Reading replacements in a minibinder against a Streptomyces DUF3558 protein

The target is a DUF3558 domain-containing protein from Streptomyces: MAAGVSVFMAVTTGCGLIGPDEEKTPAKASPSPLLPFTKETVADEIAAYTFAAGLPDGDTSAAGMPEGAWRECVTPWHGTVPADRAAEGFEGTVKRLRQHDWEIVSRHAEGDVSFRTFAKRGWKLYARHQALGDTQAVAFTGVEDGCELPEGLKDEVLDPA

The starting design is a minibinder of 91 residues: NKTKLEIFVEEVKAEMAEIIEEIKNSKKPREERIEAAEKALHLLSWKFLMLFPRYHKLRKEVSKEEFLQYFKELLDIEEQAEDLLEKIENE

This is the structural model for those sequences.
């Protein structure tokens, strides 16, 4: 009988409020603005919204780039995506960012490249979609306000104008 | 003269070729070679991110077709690195 009897052993920890909240804690509308809005928070939001929008996992690693303090204030996410999924995934991610308090502070498109810049709680998020070719590029790069980026990286990642 | 975009692509291709060859000839343990191949793929992924600003800045000098050719050249290198990683993983 599945009731998962063995489960019963670790169980006392799962009964009461330790495990999943049976009480349906009120929609997580926790008004606890004291929680830090950190690099990890931003990276987690990007990962969640890109996943929910059907994008494949992006590369979030700074490995192979020069070490430096900039790594503590940048959250990369980028990847190549089949053309038949890229636009919907990009726009779906943009929609979710807006639904979660990221405010658009600029947008433009030039030819087959779309750019959107968002702001939330001292962070900028630079979104781009290069809709050119059968394999397209998508990026969502978070940068904390005041981050001192390596020379050149600012122009290449943030606002290429 | 070569555009700044072409120079960037040539530098990436040369750097990746050296890394790939070094891994192929390495006598280090399998796990260290896997780690090196994974690091090379992350480096290349960053180079893809950097490619867009360079094209955007030079869009009046570099055609879309030319940019797509550069993009494809880097994708071919990515495939080579992925194939190398897979080969090492299956040793």
């Amino acid at each position: 009988m599945a009731a998962g009897v063995s489960v019963f052993m670790a169980v006392t920890t799962g009964c009461g409020l330790i495990g999943p909240d049976e009480e349906k804690t009120p929609a997580k509308a926790s008004p606890s603005p004291l929680l830090p809005f950190t690099k990890e928070t931003v990276a987690d939001e990007i990962a969640a919204y890109t996943f929910a929008a059907g994008l494949p996992d992006g590369d979030t690693s700074a490995a192979g780039m020069p070490e430096g303090a900039w790594r503590e204030c940048v959250t990369p996410w980028h990847g190549t995506v089949p053309a038949d999924r890229a636009a919907e995934g990009f726009e779906g991610t943009v929609k979710r960012l807006r639904q979660h308090d990221w405010e658009i502070v600029s947008r433009h498109a030039e030819g087959d490249v779309s750019f959107r810049t968002f702001a939330k709680r001292g962070w900028k998020l630079y979104a781009r979609h290069q809709a050119l070719g059968d394999t397209q590029a998508v990026a969502f790069t978070g940068v904390e306000d005041g981050c001192e980026l390596p020379e050149g990286l600012k122009d290449e990642v943030l606002d290429p104008a | 003269n070569k555009t700044k975009l072409e120079i960037f692509v040539e530098e990436v291709k040369a750097e990746m070729a050296e890394i790939i060859e070094e891994i192929k000839n390495s006598k280090k343990p399998r796990e260290e070679r896997i780690e090196a191949a994974e690091k090379a793929l992350h480096l290349l992924s960053w180079k893809f991110l950097m490619l867009f600003p360079r094209y955007h800045k030079l869009r009046k000098e570099v055609s879309k077709e030319e940019f797509l050719q550069y993009f494809k050249e880097l994708l071919d290198i990515e495939e080579q690195a992925e194939d190398l990683l897979e080969k090492i993983e299956n040793e």

The site spans a target loop around D59 to M65, strands carrying H78, R128 and Q130, and a helix bearing E156 and V157. The binder's second helix makes most of the contacts, while its third rests against target T80, L132 and T135. All structures and binding outcomes here are computed predictions, not measurements. Each mutant is made from, and compared with, the best design so far, called the incumbent.

If H42D/L49K were adopted, would it be worth keeping?

Result: No, predicted binding declines sharply. In the incumbent, binder H42 hydrogen-bonds to target D59, and binder L49 lies against target H78 and V157. The mutant has no reliable placement. Repulsion between aspartates or a buried lysine charge could be responsible.

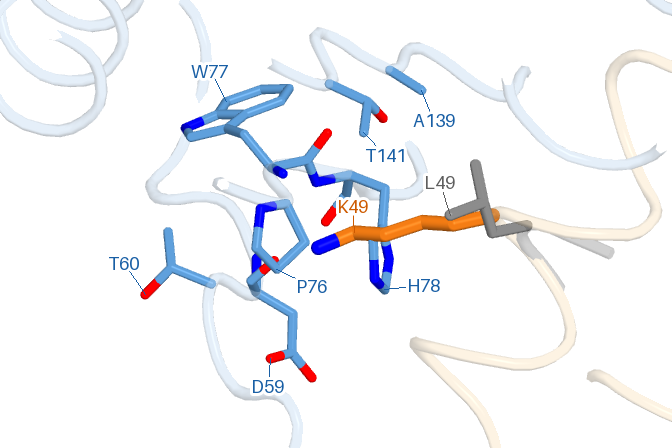
L49K overlaid on the incumbent's pose near target H78 and A139, with the old side chain gray, the new one orange and target residues blue. Only one of the repeated predictions is pictured each time, with dashes for its possible hydrogen bonds; only those that persist from model to model count as bonds in the text.

What verdict describes the binding consequence of H42R/R54K?

Result: Decline, and the predicted drop is large. Binder R54 forms a salt bridge with target E156, which lysine could in principle preserve, but no dependable complex emerges. Its effect cannot be separated from that of losing the histidine.

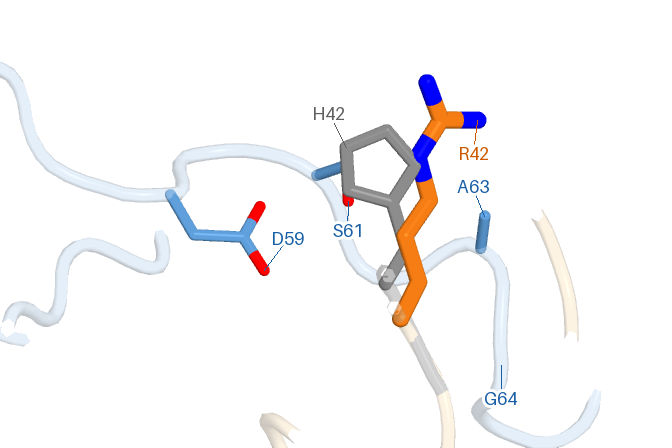
H42R beside target D59, S61, A63 and G64.

After S45K, does the binder hold the target more or less avidly?

Result: Less avidly, the prediction suggests. The small binder S45 hydrogen-bonds to target D59 and H78. With lysine the binding arrangement becomes uncertain, perhaps because this version of the binder depends on those bonds.

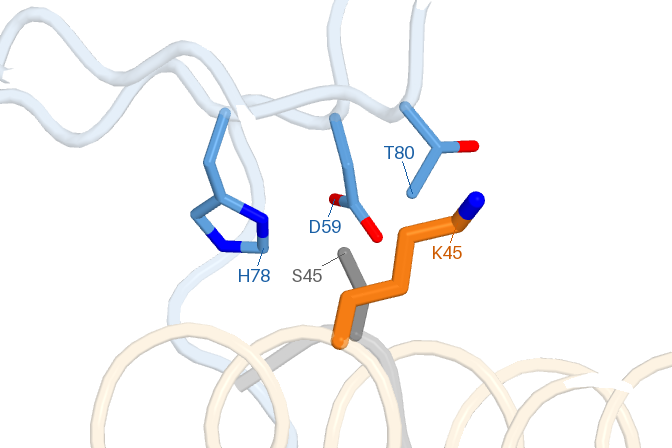
S45K with target D59, H78 and T80.

Is S45K/H56E likely to hurt the interaction?

Result: Yes, it is predicted to hurt badly. Besides losing the serine, the binder trades H56, which leans on target F115, for an acid. Repulsion from nearby target E110 might add to the damage, but the model is too uncertain to show it.

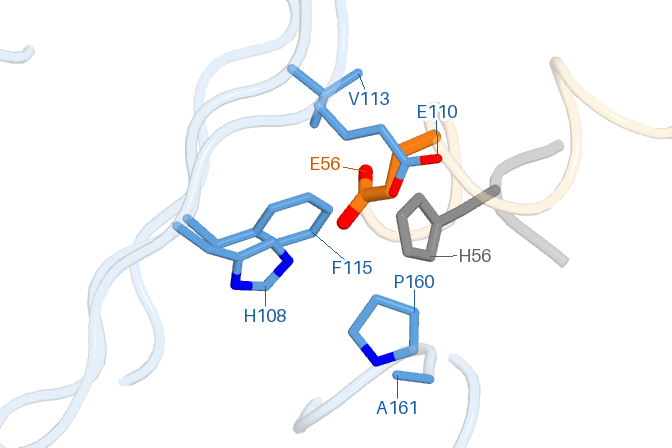
H56E overlaid on the incumbent's pose near target E110, V113 and F115.

Would L41Y/M50Y be worth keeping for binding purposes?

Result: No, modelled binding declines. Binder L41 only grazes target D59, while binder M50 rests on target M65. The mutant finds no convincing position, possibly because one or both rigid rings are hard to accommodate.

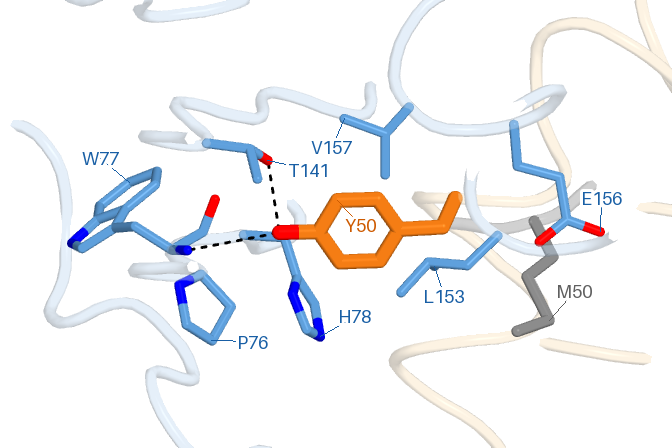
M50Y among target H78, L153, E156 and V157.

What does H42M bring for binding?

Result: Decline, a steep one in the prediction, with no trustworthy pose. Methionine could supply packing near target S61 and A63, but cannot reproduce histidine's hydrogen bond to target D59, which suggests that the bond matters.

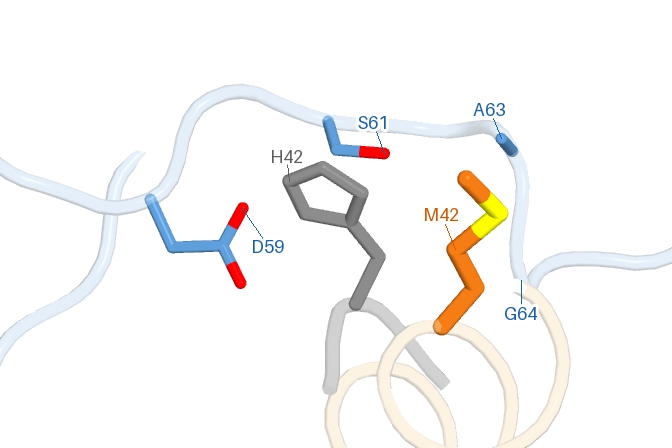
H42M next to target D59, S61 and A63.

Does H42W make binding more or less avid?

Result: Far less avid, by computation, and the binder's placement is unresolved. Tryptophan has both a ring and a hydrogen-bond donor, so histidine's compact size and donor geometry probably matter too.

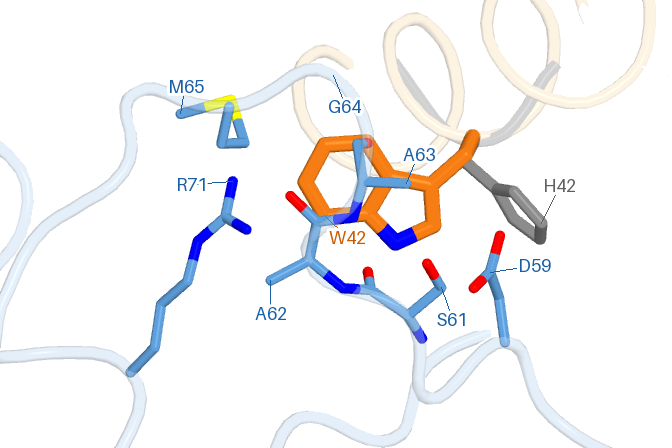
H42W overlaid on the incumbent's pose near target D59, S61 and M65.

Could M50Q/R59L harm the interaction?

Result: Yes, severe harm is expected. Glutamine puts a polar group where the binder meets target M65, and leucine removes the salt bridge from binder R59 to target E110. No credible complex is predicted, and either replacement could be the cause.

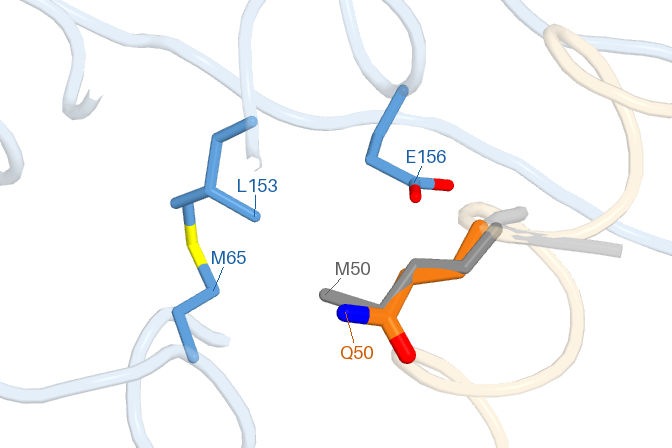
M50Q with target M65, L153 and E156.

Would H56Q be worth adopting?

Result: Not especially; predicted binding barely changes. Binder position 56 switches from target F115 to V113, while packing elsewhere against target E110, R128 and Q130 lapses. Histidine seems dispensable here, and the starting design remains the incumbent.

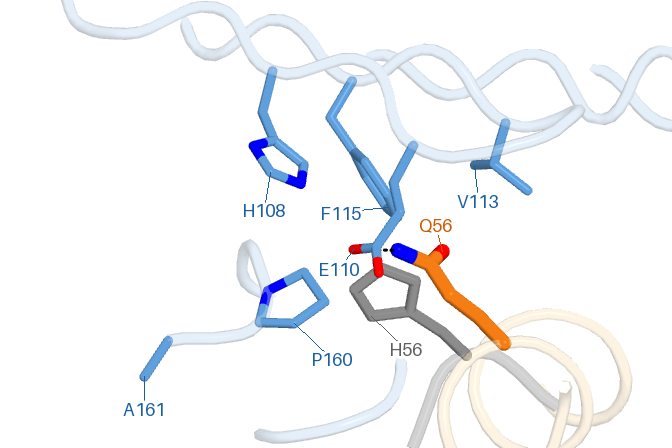
H56Q near target E110, V113 and F115.

Which word sums up the effect of F52W on binding?

Result: Improvement, as predicted, and this mutant becomes the incumbent. Binder F52 touches target R128, Q130 and A137. Tryptophan keeps only Q130 of these but reaches target E110, V113, F115 and P160, and binder L49 gains a backbone hydrogen bond to target R128. The broader ring plausibly covers more nonpolar surface, outweighing contacts lost by binder S45 and W46.

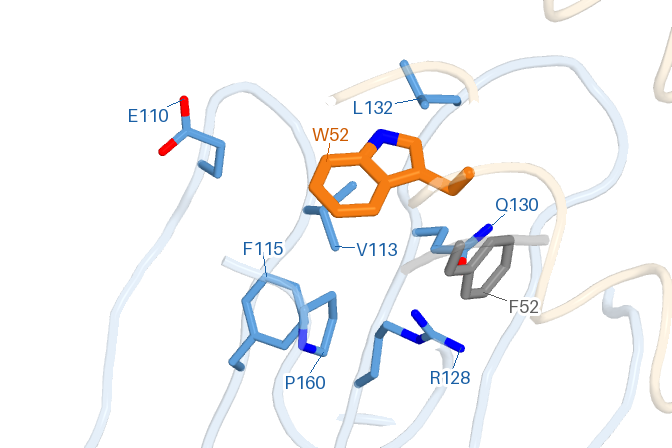
F52W among target V113, F115, Q130 and P160.

With S45K/M50L, is the target bound more or less avidly?

Result: Much less avidly, according to the model, which cannot place the binder reliably. The incumbent's S45 hydrogen-bonds to target H78, and its M50 meets target M65. The earlier S45K result casts suspicion on lysine, though leucine is not tested alone.

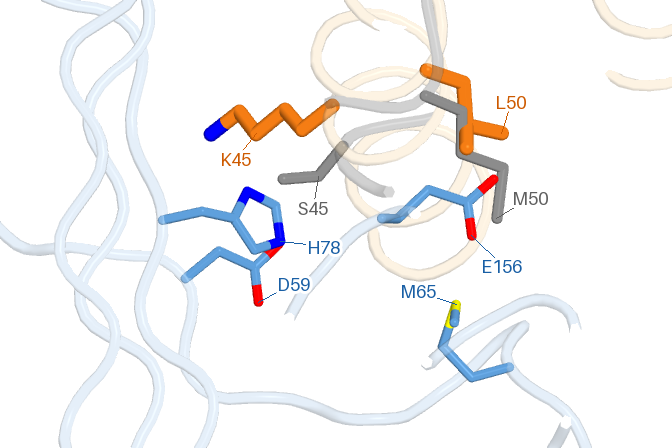
S45K/M50L with target D59, M65, H78 and E156.

Is P53I likely to hurt binding?

Result: No, it is predicted to help, and it joins W52 in the incumbent. Proline contacts target E156 and P160, whereas isoleucine contacts target R128, E156 and V157. Backbone hydrogen bonds form from binder S45 to target H78 and from binder W52 to target Q130, although the one from binder L49 goes. Isoleucine may offer better nonpolar packing while relieving the strain that proline puts on a helix.

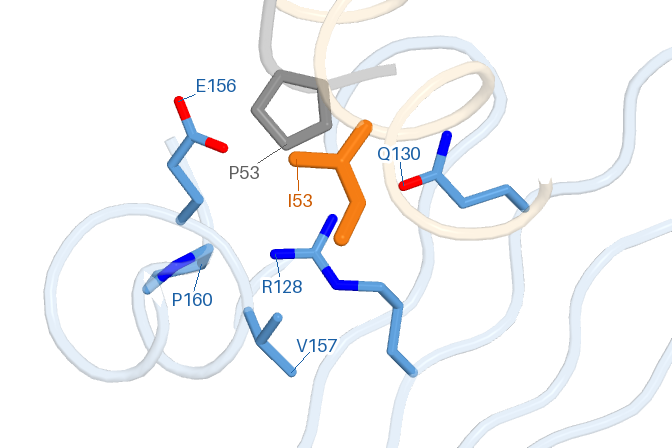
P53I beside target R128, E156, V157 and P160.

If M50G/H56I were adopted, would it earn its place?

Result: Not especially; computed binding is about level, so the incumbent stays. Binder M50 now rests on target E156, which glycine scarcely reaches, while binder I56 keeps target V113 and adds F115. The binder shifts, gaining contacts along target A62 to G64 and losing the hydrogen bond from its S45 to target D59, among other contacts. These changes may cancel.

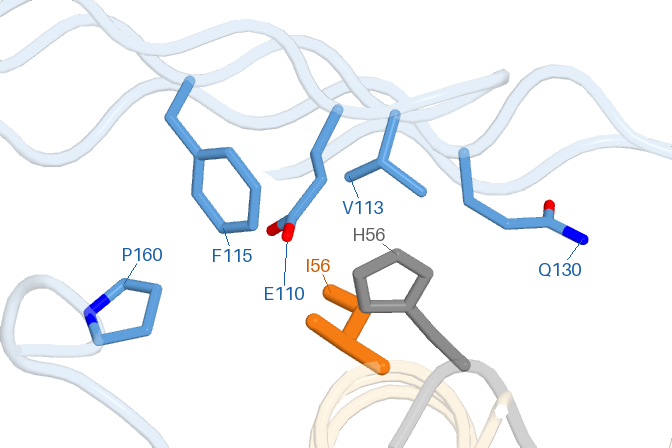
H56I with target V113, F115 and Q130.

What is the verdict on W46Q?

Result: Decline, and a large one by prediction. Binder W46 hydrogen-bonds to the backbone of target S61 and nestles among target G64, M65, H78, L153 and V157. Glutamine yields no settled pose, probably because it cannot fill this largely nonpolar space between loop and helix.

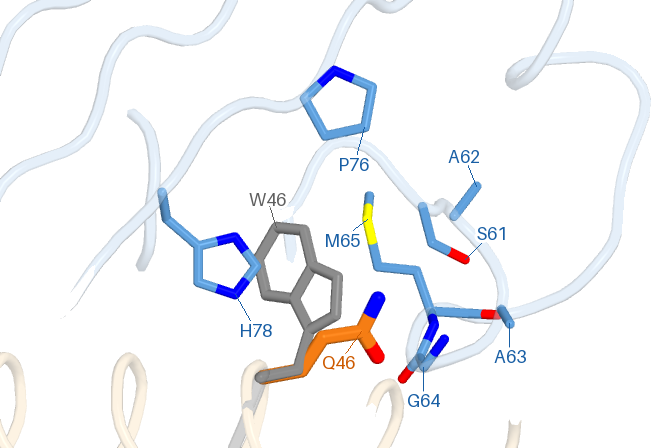
W46Q overlaid on the incumbent's pose near target S61, M65 and H78.

After M50K/H56I, is binding more or less avid?

Result: Far less avid, the prediction indicates. Binder K50 still touches target E156, binder I56 meets target V113 and Q130, and binder W46 loses target V157. Since M50G/H56I is tolerated, lysine is the likely culprit, although these modest contact changes do not explain so large a drop.

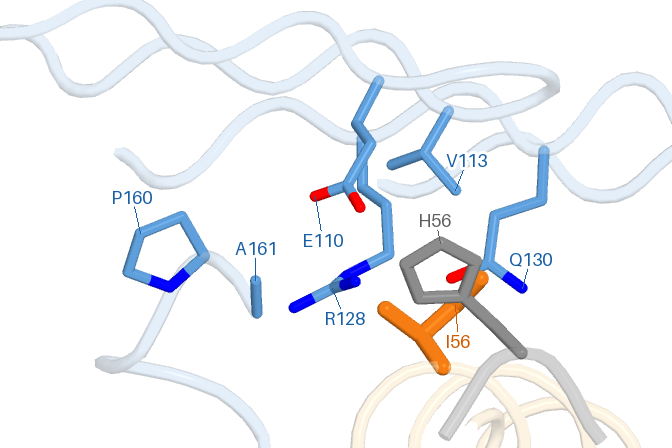
H56I near target V113, R128 and Q130.

Would you expect S45K/W52F to hurt the interaction?

Result: No, it helps in the prediction, and both replacements are carried forward. Binder K45 stays against target D59 but gives up serine's hydrogen bonds. Binder F52 keeps tryptophan's contacts with target Q130, Q136 and A137, losing T80. Elsewhere, binder H42 gains target A63 and binder W46 gains target P66. Neither replacement can take sole credit. However, this mutant differs from the unfavorable S45K single mutant only by P53I, so isoleucine may seat the helix in a way that accommodates lysine near the acidic target D59.

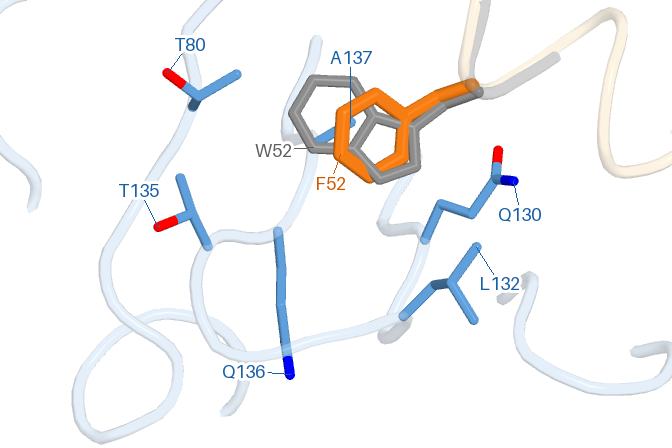
W52F among target T80, Q130, Q136 and A137.

Would M50L/K87S be worth keeping?

Result: Not especially; predicted binding hardly moves, and the incumbent stands. Binder M50 presses on target V157, while leucine only brushes target E156 and V157. Binder position 87, on the third helix, makes no lasting target contact with either side chain.

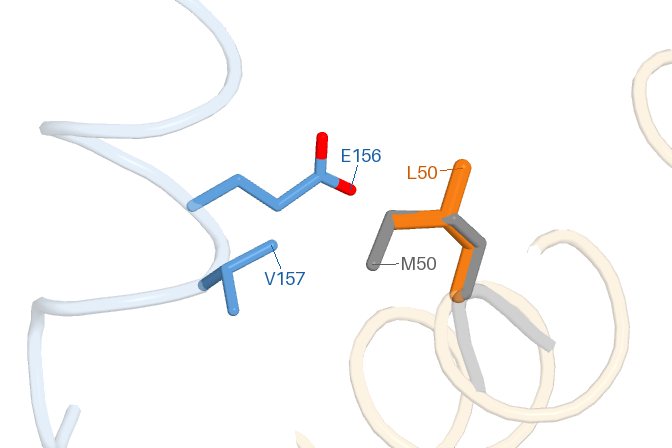
M50L beside target E156 and V157.

The best design overall is the start with S45K/P53I, position 52 having returned to phenylalanine. It is predicted to bind far better than the start, with a confidently modelled interface.

Its sequence is: NKTKLEIFVEEVKAEMAEIIEEIKNSKKPREERIEAAEKALHLLKWKFLMLFIRYHKLRKEVSKEEFLQYFKELLDIEEQAEDLLEKIENE

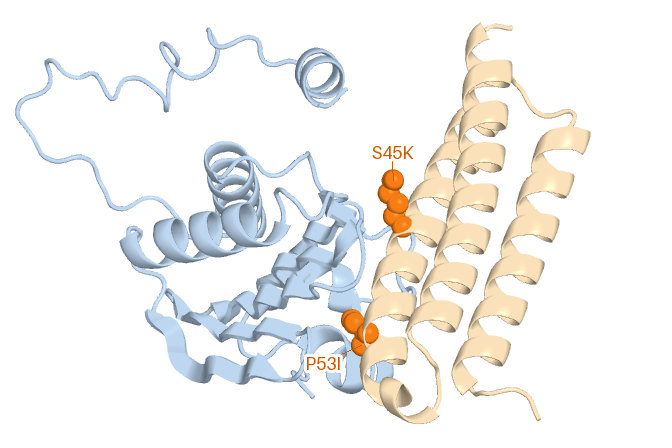
The whole final complex, with the target pale blue, the binder pale orange and the S45K/P53I side chains as orange spheres.

The predictions favor a binder helix with a nonpolar middle: a large aromatic W46 between target M65 and L153, L49 against target H78, an aromatic residue at 52 on target Q130, and isoleucine in preference to proline at 53, beside target V157. Polar partners flank this core, with binder H42 bonding to target D59, and binder R54 and R59 pairing with target E156 and E110. From the third helix, binder F67 and F71 cover target L132, T80 and T135, though neither is tested. Binder positions 49, 54 and 59 change only in double mutants, so their individual importance is also uncertain.

The predictions argue against replacing binder H42, making position 46 smaller and polar, or putting lysine at 50, although positions 50 and 56 tolerate some other changes. Lysine at binder position 45 is favored only alongside F52 and I53, so it should be judged together with the rest of its helix.